# Editing a minibinder against Cyclase

The target is Cyclase: MARFVLERVIAAPPAEVFAAALDPGLHVRSMARHGETMVEAPAGGVFSEGSTVTWRARHFGIPFRLRSLVFDIDPPRGFRDRQIAGPFGAFLHVHEFEEHPRGTLMRDTITFRSPFGPLGRLVDRLVMRTYLQRLIEERNDTITAEIEGRGRTLSP

The starting minibinder: HPTLEDMYWWAGVLVHAFRNHKLTKEEIEEILFFLEEFKKAYDNYDEKLTEEQQRGKKFIIDAIEEVKAKLKELN

Predicted starting complex, target first:
């Protein structure tokens, strides 16, 4: 299993950051340059406990498809999603939102494995870790831009 | 079960690793093994391939030749 953690502070209350991170529309916008669409969307267009979604994207001309389960939704503190069908042997994303003096500390913990045994571990280290980190940073940049672009300020 | 699309994705990842990192001969042989297994899955598919699937098959065939050429150099 490979694992990485990304953290950043966003100038907004945890409930607002949580809602942005859980928003299916924001996810699609954050991955627009990869042509991402929901080929199977959650019922009613929002994520709730046990929702599934199927993402389709294209990276350098290579198609990518991932079906995820969204679970352990605990507003405004966090939620999780995991692969239930797709190219990984395993994929888990833990989303956490903590109060911070300047807003919210957003933490993303990704745990994953490619399906190729020892070669899969090498590929995860050399290719997939860096690639997934870049994708999550792009998504987090979109959350930051949409929230902080609204000009919102925090008050104690 | 893995789809032809999943195998195309995996082939892309393996080729990226192969091209951008110094690998041992043993690691390169493992990449070739998986690429050949993916090609077998495409060859055994009993329907007409879509355009996307045809691109995947071509990518995998080209990748196999590239990896074989490297292994021949290391001989």

Every structure and binding outcome here comes from computation, and none is measured.

## Variant 1: W9V

Problem: What happens to predicted binding if we go with W9V?

Solution: It is roughly unchanged. On the binder's first helix, W9 lies against target H59, F64, P87 and M128. The smaller valine keeps only F64 and P87, and binder E5 loses its salt bridge to target R65. The full bulk of tryptophan appears dispensable. The start remains the running best.

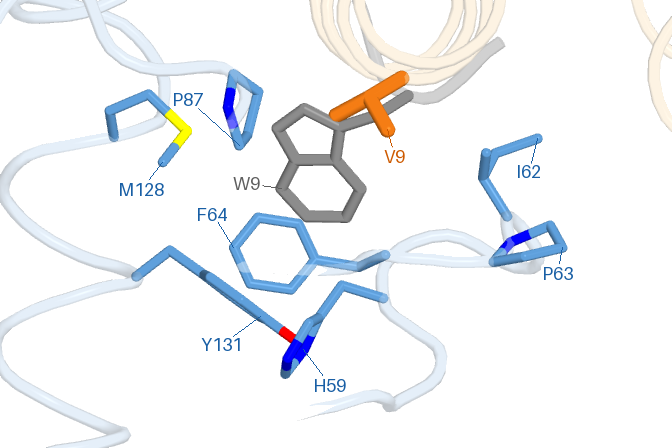
W9V beside target residues including H59, F64, P87 and M128, with the old side chain gray, the new one orange and target residues blue. These views use one predicted model apiece and draw its polar contacts as dashes; a bond that most other predictions lack is treated as absent in the text.

## Variant 2: H21L and L23M

Problem: Would H21L with L23M be considered an affinity-maturing change?

Solution: No, predicted affinity stays flat. In a binder loop, H21 touches target L126 and hydrogen-bonds to its backbone. Leucine cannot make that bond but meets both L126 and V127, perhaps an even trade. Binder position 23 stays at the fringe of the interface. Neither edit is kept.

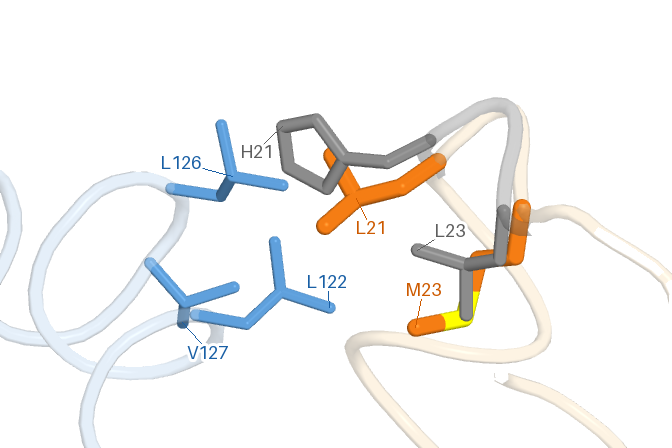
H21L and L23M near target L122, L126 and V127.

## Variant 3: H16D

Problem: Does H16D push the binder's affinity up or down?

Solution: Neither direction, the prediction suggests. This first-helix position exchanges contact with target V127 for contact with F60. Elsewhere, binder W9 also reaches F60, and binder E52 pairs with target R56. These gains might offset placing a charge beside a nonpolar ring. H16 stays.

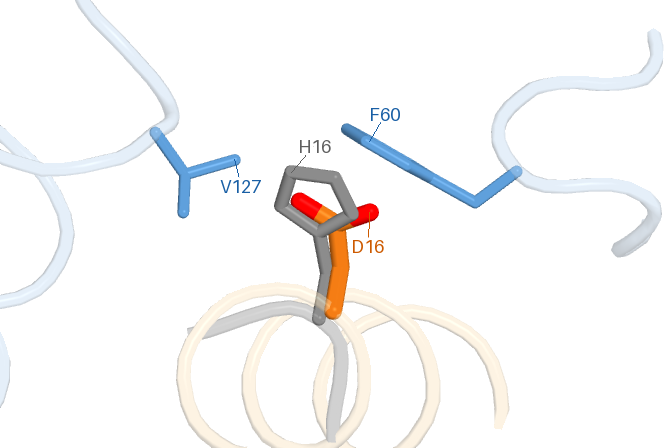
H16D with target F60 and V127.

## Variant 4: H16I and H21I

Problem: How does binding respond if we go with H16I and H21I?

Solution: Predicted binding hardly moves. Binder I16 meets target F60 instead of V127, while binder I21 stays against target L126 without the backbone hydrogen bond. Nonpolar side chains seem acceptable at both sites, but the pair is not carried forward.

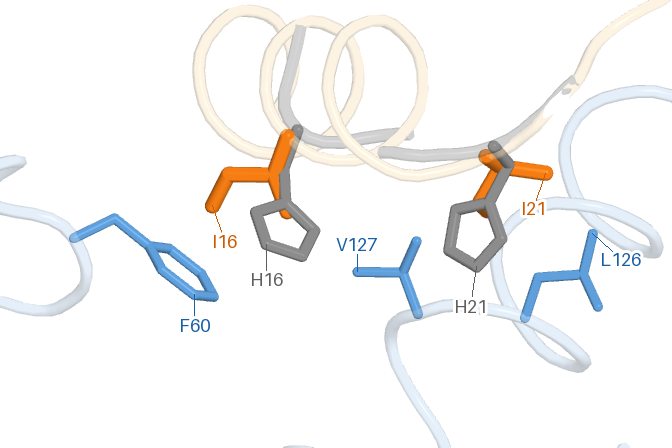
H16I and H21I beside target F60, L126 and V127.

## Variant 5: W9L and H21W

Problem: Would W9L with H21W mature affinity?

Solution: No, the pair erodes predicted affinity. Binder L9 keeps target F64 and P87 and adds I62, but gives up H59 and M128. Binder W21 loses its hold on target L126, hydrogen bond included, and only grazes T130. Binder L14, H16 and E5 also lose their links to target L119, V127 and R65, respectively. A bulky loop residue may unsettle the fit, though neither edit is isolated. Both are dropped.

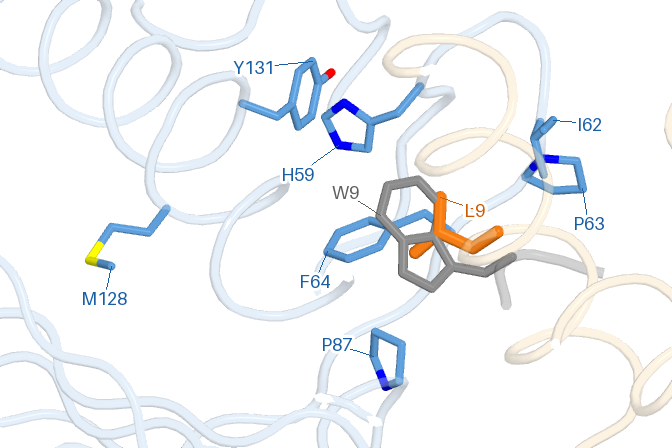
W9L among target residues including H59, I62, F64, P87 and M128.

## Variant 6: H16F

Problem: Which way does H16F push affinity?

Solution: Neither way, as modelled. Phenylalanine keeps histidine's contact with target V127 and adds F60. An aromatic ring looks well suited to these neighbors, yet it fares like aspartate, suggesting that binder position 16 is permissive. The start is still the running best.

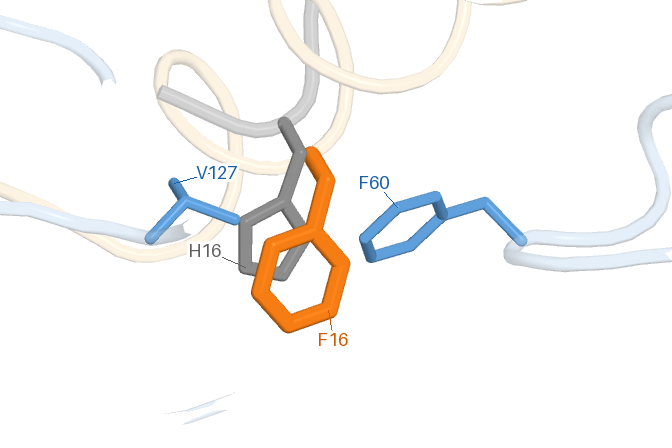
H16F next to target F60 and V127.

## Variant 7: F34H and E47G

Problem: What happens to binding with F34H and E47G?

Solution: It is predicted to improve. On the binder's second helix, H34 rests against target F116 and L119, just as phenylalanine does. Binder loop position 47 has no lasting target contact in either form. Elsewhere, binder W9 gains target F60, and a salt bridge from binder E52 to target R56 appears as that from binder E5 to target R65 disappears. The contacts do not clearly explain the gain. Both edits enter the new running best.

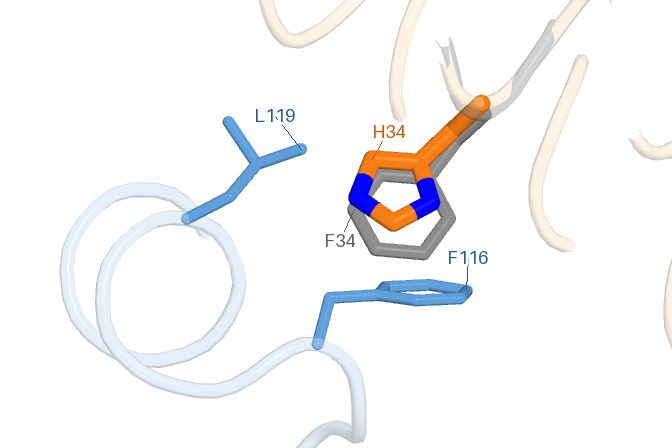
F34H with target F116 and L119.

## Variant 8: A17L

Problem: Would A17L count as an affinity-maturing change?

Solution: Yes, it matures predicted affinity. Alanine on the binder's first helix scarcely reaches target V127, whereas leucine settles against both L126 and V127. The longer side chain probably fills spare room and shields this hydrophobic stretch of target helix from water. A17L joins the running best.

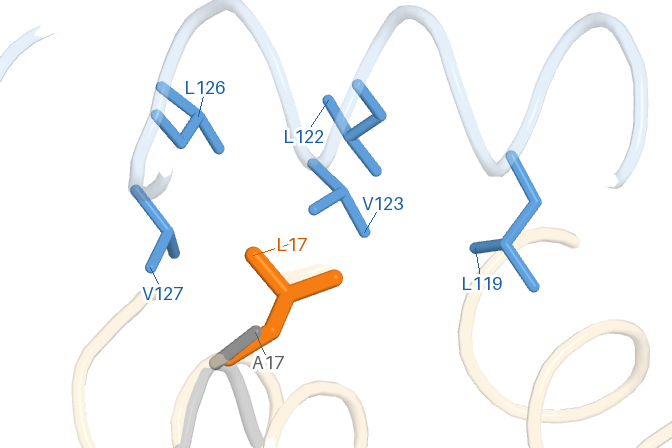
A17L facing target L119, L122, V123, L126 and V127.

## Variant 9: W10Y

Problem: Does W10Y move affinity up or down?

Solution: Neither, by the prediction. On the first helix, binder W10 hydrogen-bonds to the backbone of target P87 and touches P87, S114, P115, F116, V123 and M128. The smaller tyrosine retains only P115 and F116, while binder L17 gains target L122. The contacts leave unclear why so much loss costs so little. W10 stays.

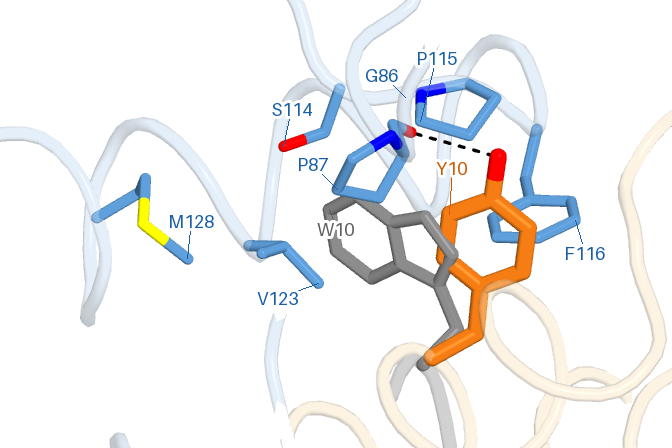
W10Y amid target residues including P87, P115, F116, V123 and M128.

## Variant 10: E5R

Problem: What becomes of binding if we choose E5R?

Solution: Nothing really; predicted binding is about the same. Early in the first helix, binder E5 forms a salt bridge with target R65 in this comparison. Arginine still touches R65 but brings like charges together. The pairing may contribute little, as is common where water screens charges. E5 is retained.

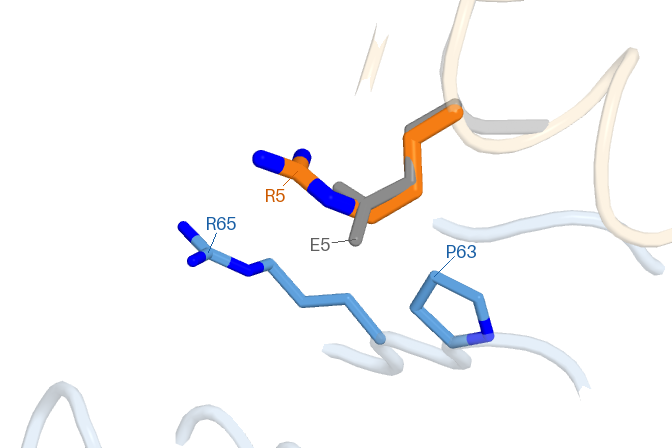
E5R near target P63 and R65.

## Variant 11: F38Y and E52D

Problem: Would F38Y with E52D be considered affinity-maturing?

Solution: No, computed affinity falls. Binder Y38, on the second helix, keeps phenylalanine's contact with target F116. On the third helix, the shorter D52 gives up target P63 and forms a salt bridge with R56. Binder W10 and L14 gain target F88 and F116, respectively, so the contacts offer no obvious cause, and this variant cannot separate the edits. Neither is kept.

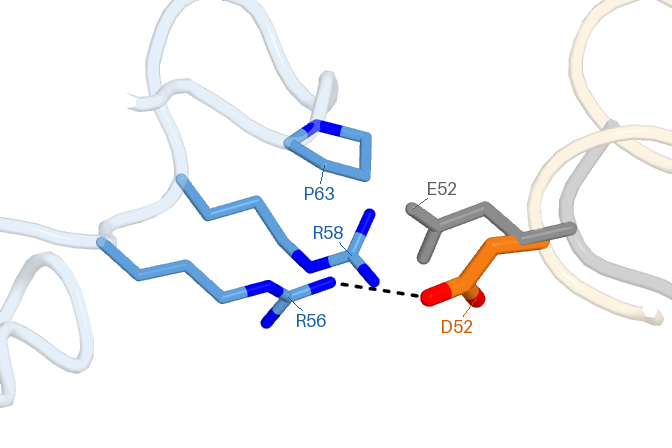
E52D with target R56, R58 and P63.

## Variant 12: E30V

Problem: Does E30V raise or lower affinity?

Solution: Neither, it seems from the prediction. Glutamate and valine both lean on target L119 from the binder's second helix. Valine is the closer chemical match, but neighboring binder I31 loses L119, possibly cancelling any benefit. Binder E52 also gains a salt bridge to target R65. The running best stands.

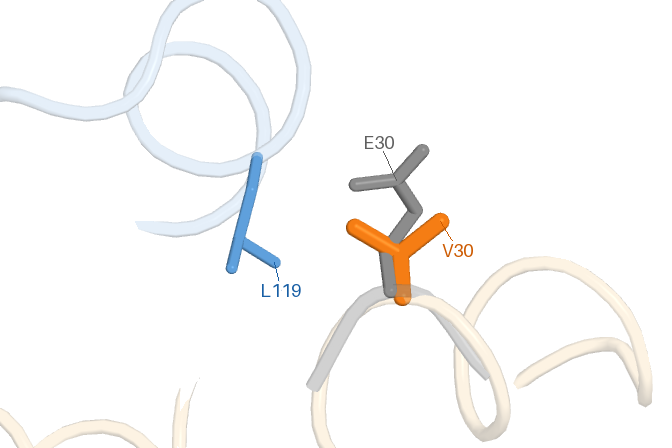
E30V beside target L119.

## Variant 13: Y8F and F38N

Problem: What happens to binding if we go with Y8F and F38N?

Solution: Modelled binding is roughly unchanged. On the first helix, binder F8 holds target I62 and P63 as tyrosine does, so those contacts need no hydroxyl. The small, polar N38 lets go of target F116, and binder W9 trades target H59 for M128. A ring at binder position 38 seems dispensable, at least alongside Y8F. Neither edit is adopted.

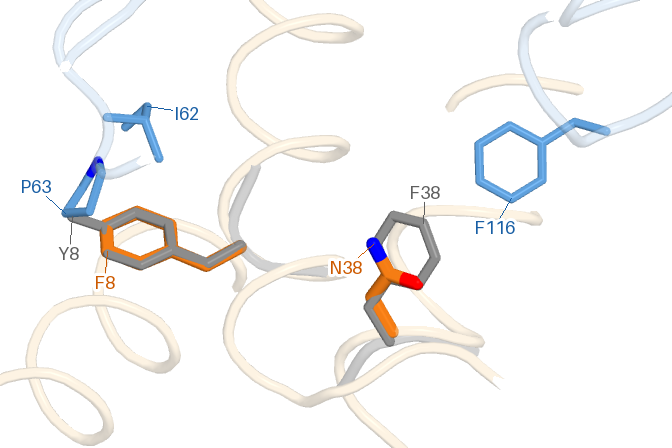
Y8F and F38N with target I62, P63 and F116.

## Variant 14: W9F and E30S

Problem: Do W9F and E30S together mature affinity?

Solution: Yes, predicted affinity rises. Binder F9 keeps target F60, F64 and P87 while shedding H59 and I62. The short S30 merely brushes target L119, and binder L17 gains target L122. A compact ring may sit more comfortably among the target's phenylalanines, but the credit cannot be divided between the edits. Both pass into the running best.

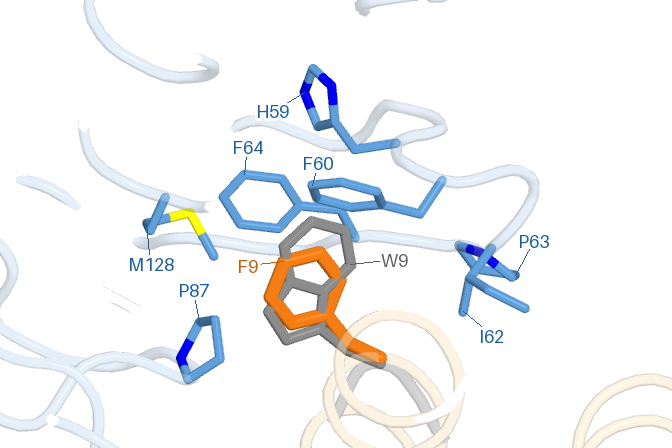
W9F among target residues including H59, F60, I62, F64 and P87.

## Variant 15: F9R and G12S

Problem: Do F9R and G12S push affinity up or down?

Solution: Down, in the prediction. Binder R9 touches target I62 and F64 and hydrogen-bonds to the P63 backbone, but loses F60 and P87 and puts positive charge near R65. On the same helix, S12 adds contact with target I62, while E5 and D6 lose target R65 and P87, respectively. Charge in a nonpolar patch is a plausible cause, though serine may contribute. Both edits are discarded.

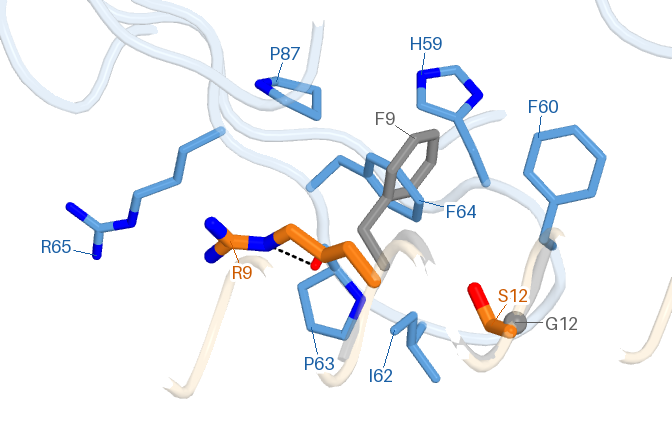
F9R and G12S near target residues including F60, I62, P63, F64, R65 and P87.

## Variant 16: G47E

Problem: Would G47E be an affinity-maturing change?

Solution: No, computed affinity stays flat. This restores the binder's starting loop residue, and neither form engages the target consistently. Since undoing E47G matters so little, F34H probably accounts for the gain in variant 7. G47 remains in the running best.

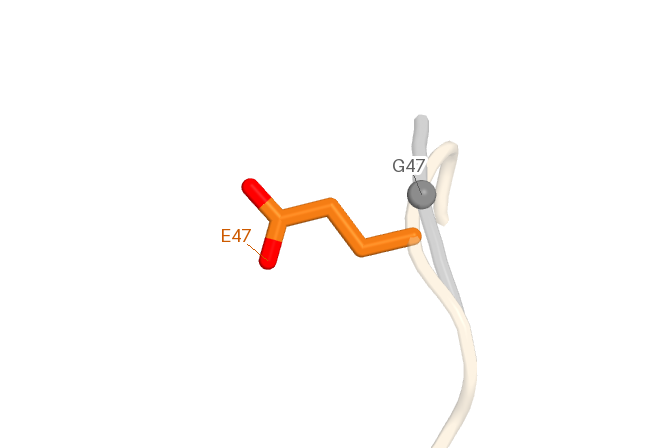
G47E, with no target residue close enough to be drawn.

## Variant 17: F38Y

Problem: In which direction does F38Y alone move affinity?

Solution: Down, as predicted here. Binder Y38 still meets target F116, while binder W10 gains target F88 and loses V123. This edit could therefore explain variant 11 too. Because the smaller, polar asparagine is tolerated in variant 13, the trouble may be fitting a hydroxyl at the ring's tip, rather than polarity itself. F38 stays.

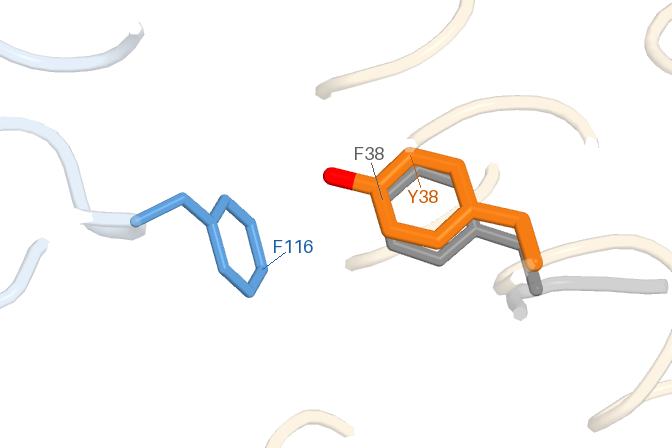
F38Y beside target F116.

## Variant 18: E5N and E52R

Problem: What happens to binding with E5N and E52R?

Solution: Very little, according to the prediction. Binder N5 gives up glutamate's salt bridges to target R56 and R65. Binder R52 keeps target P63 but replaces a salt bridge to R56 with positive charge near both target arginines. As with E5R, these charge pairs appear to matter little. The running best is unchanged.

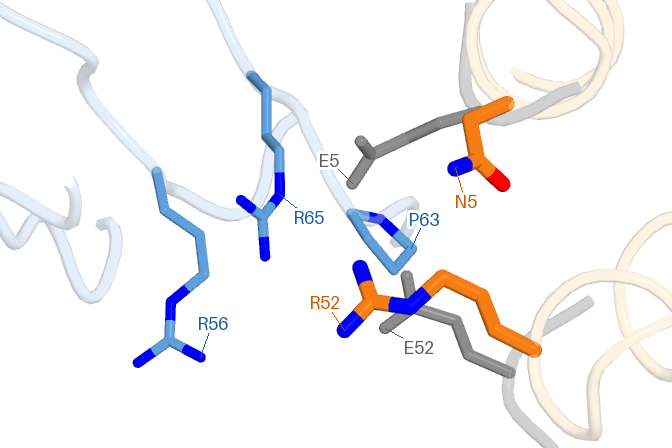
E5N and E52R with target R56, P63 and R65.

## The overall best

The best design is variant 14, which carries W9F, A17L, E30S, F34H and E47G and is predicted to bind far better than the start.

Its sequence: HPTLEDMYFWAGVLVHLFRNHKLTKEEIESILFHLEEFKKAYDNYDGKLTEEQQRGKKFIIDAIEEVKAKLKELN

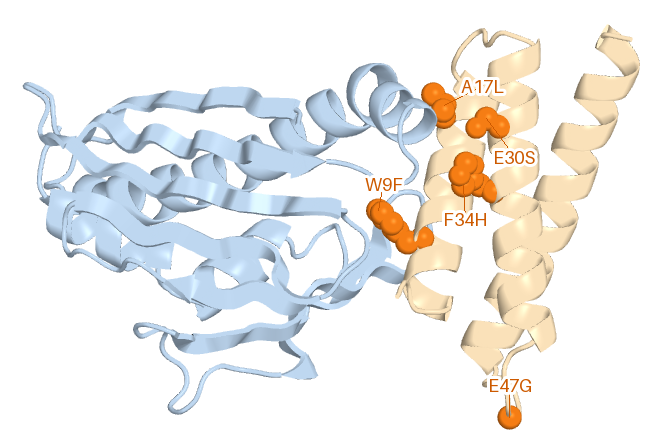
The whole final complex, with the target pale blue, the binder pale orange and side chains that differ from the start as orange spheres.

## What this target wants from a binder

The predictions favor a hydrophobic face on the binder's first helix. Leucine at position 17, against target L122, L126 and V127, is the clearest single gain. Phenylalanine at binder position 9, favored together with S30, meets target F60, F64 and P87. Binder Y8 covers target I62 and P63, binder V13 meets target F60, V123 and M128, and binder W10 reaches target P87, P115 and F116, although tyrosine serves about as well.

On the second helix, the predictions favor H34 and F38 beside target F116, with the case for histidine resting on inference. Binder position 16 tolerates varied chemistry, and salt bridges from positions 5 and 52 appear optional.

The edits to avoid, as modelled, are F38Y and the pairs F9R with G12S and W9L with H21W. Added contacts alone do not ensure better predicted binding; the fit of each side chain to the target's nonpolar surface seems to matter more.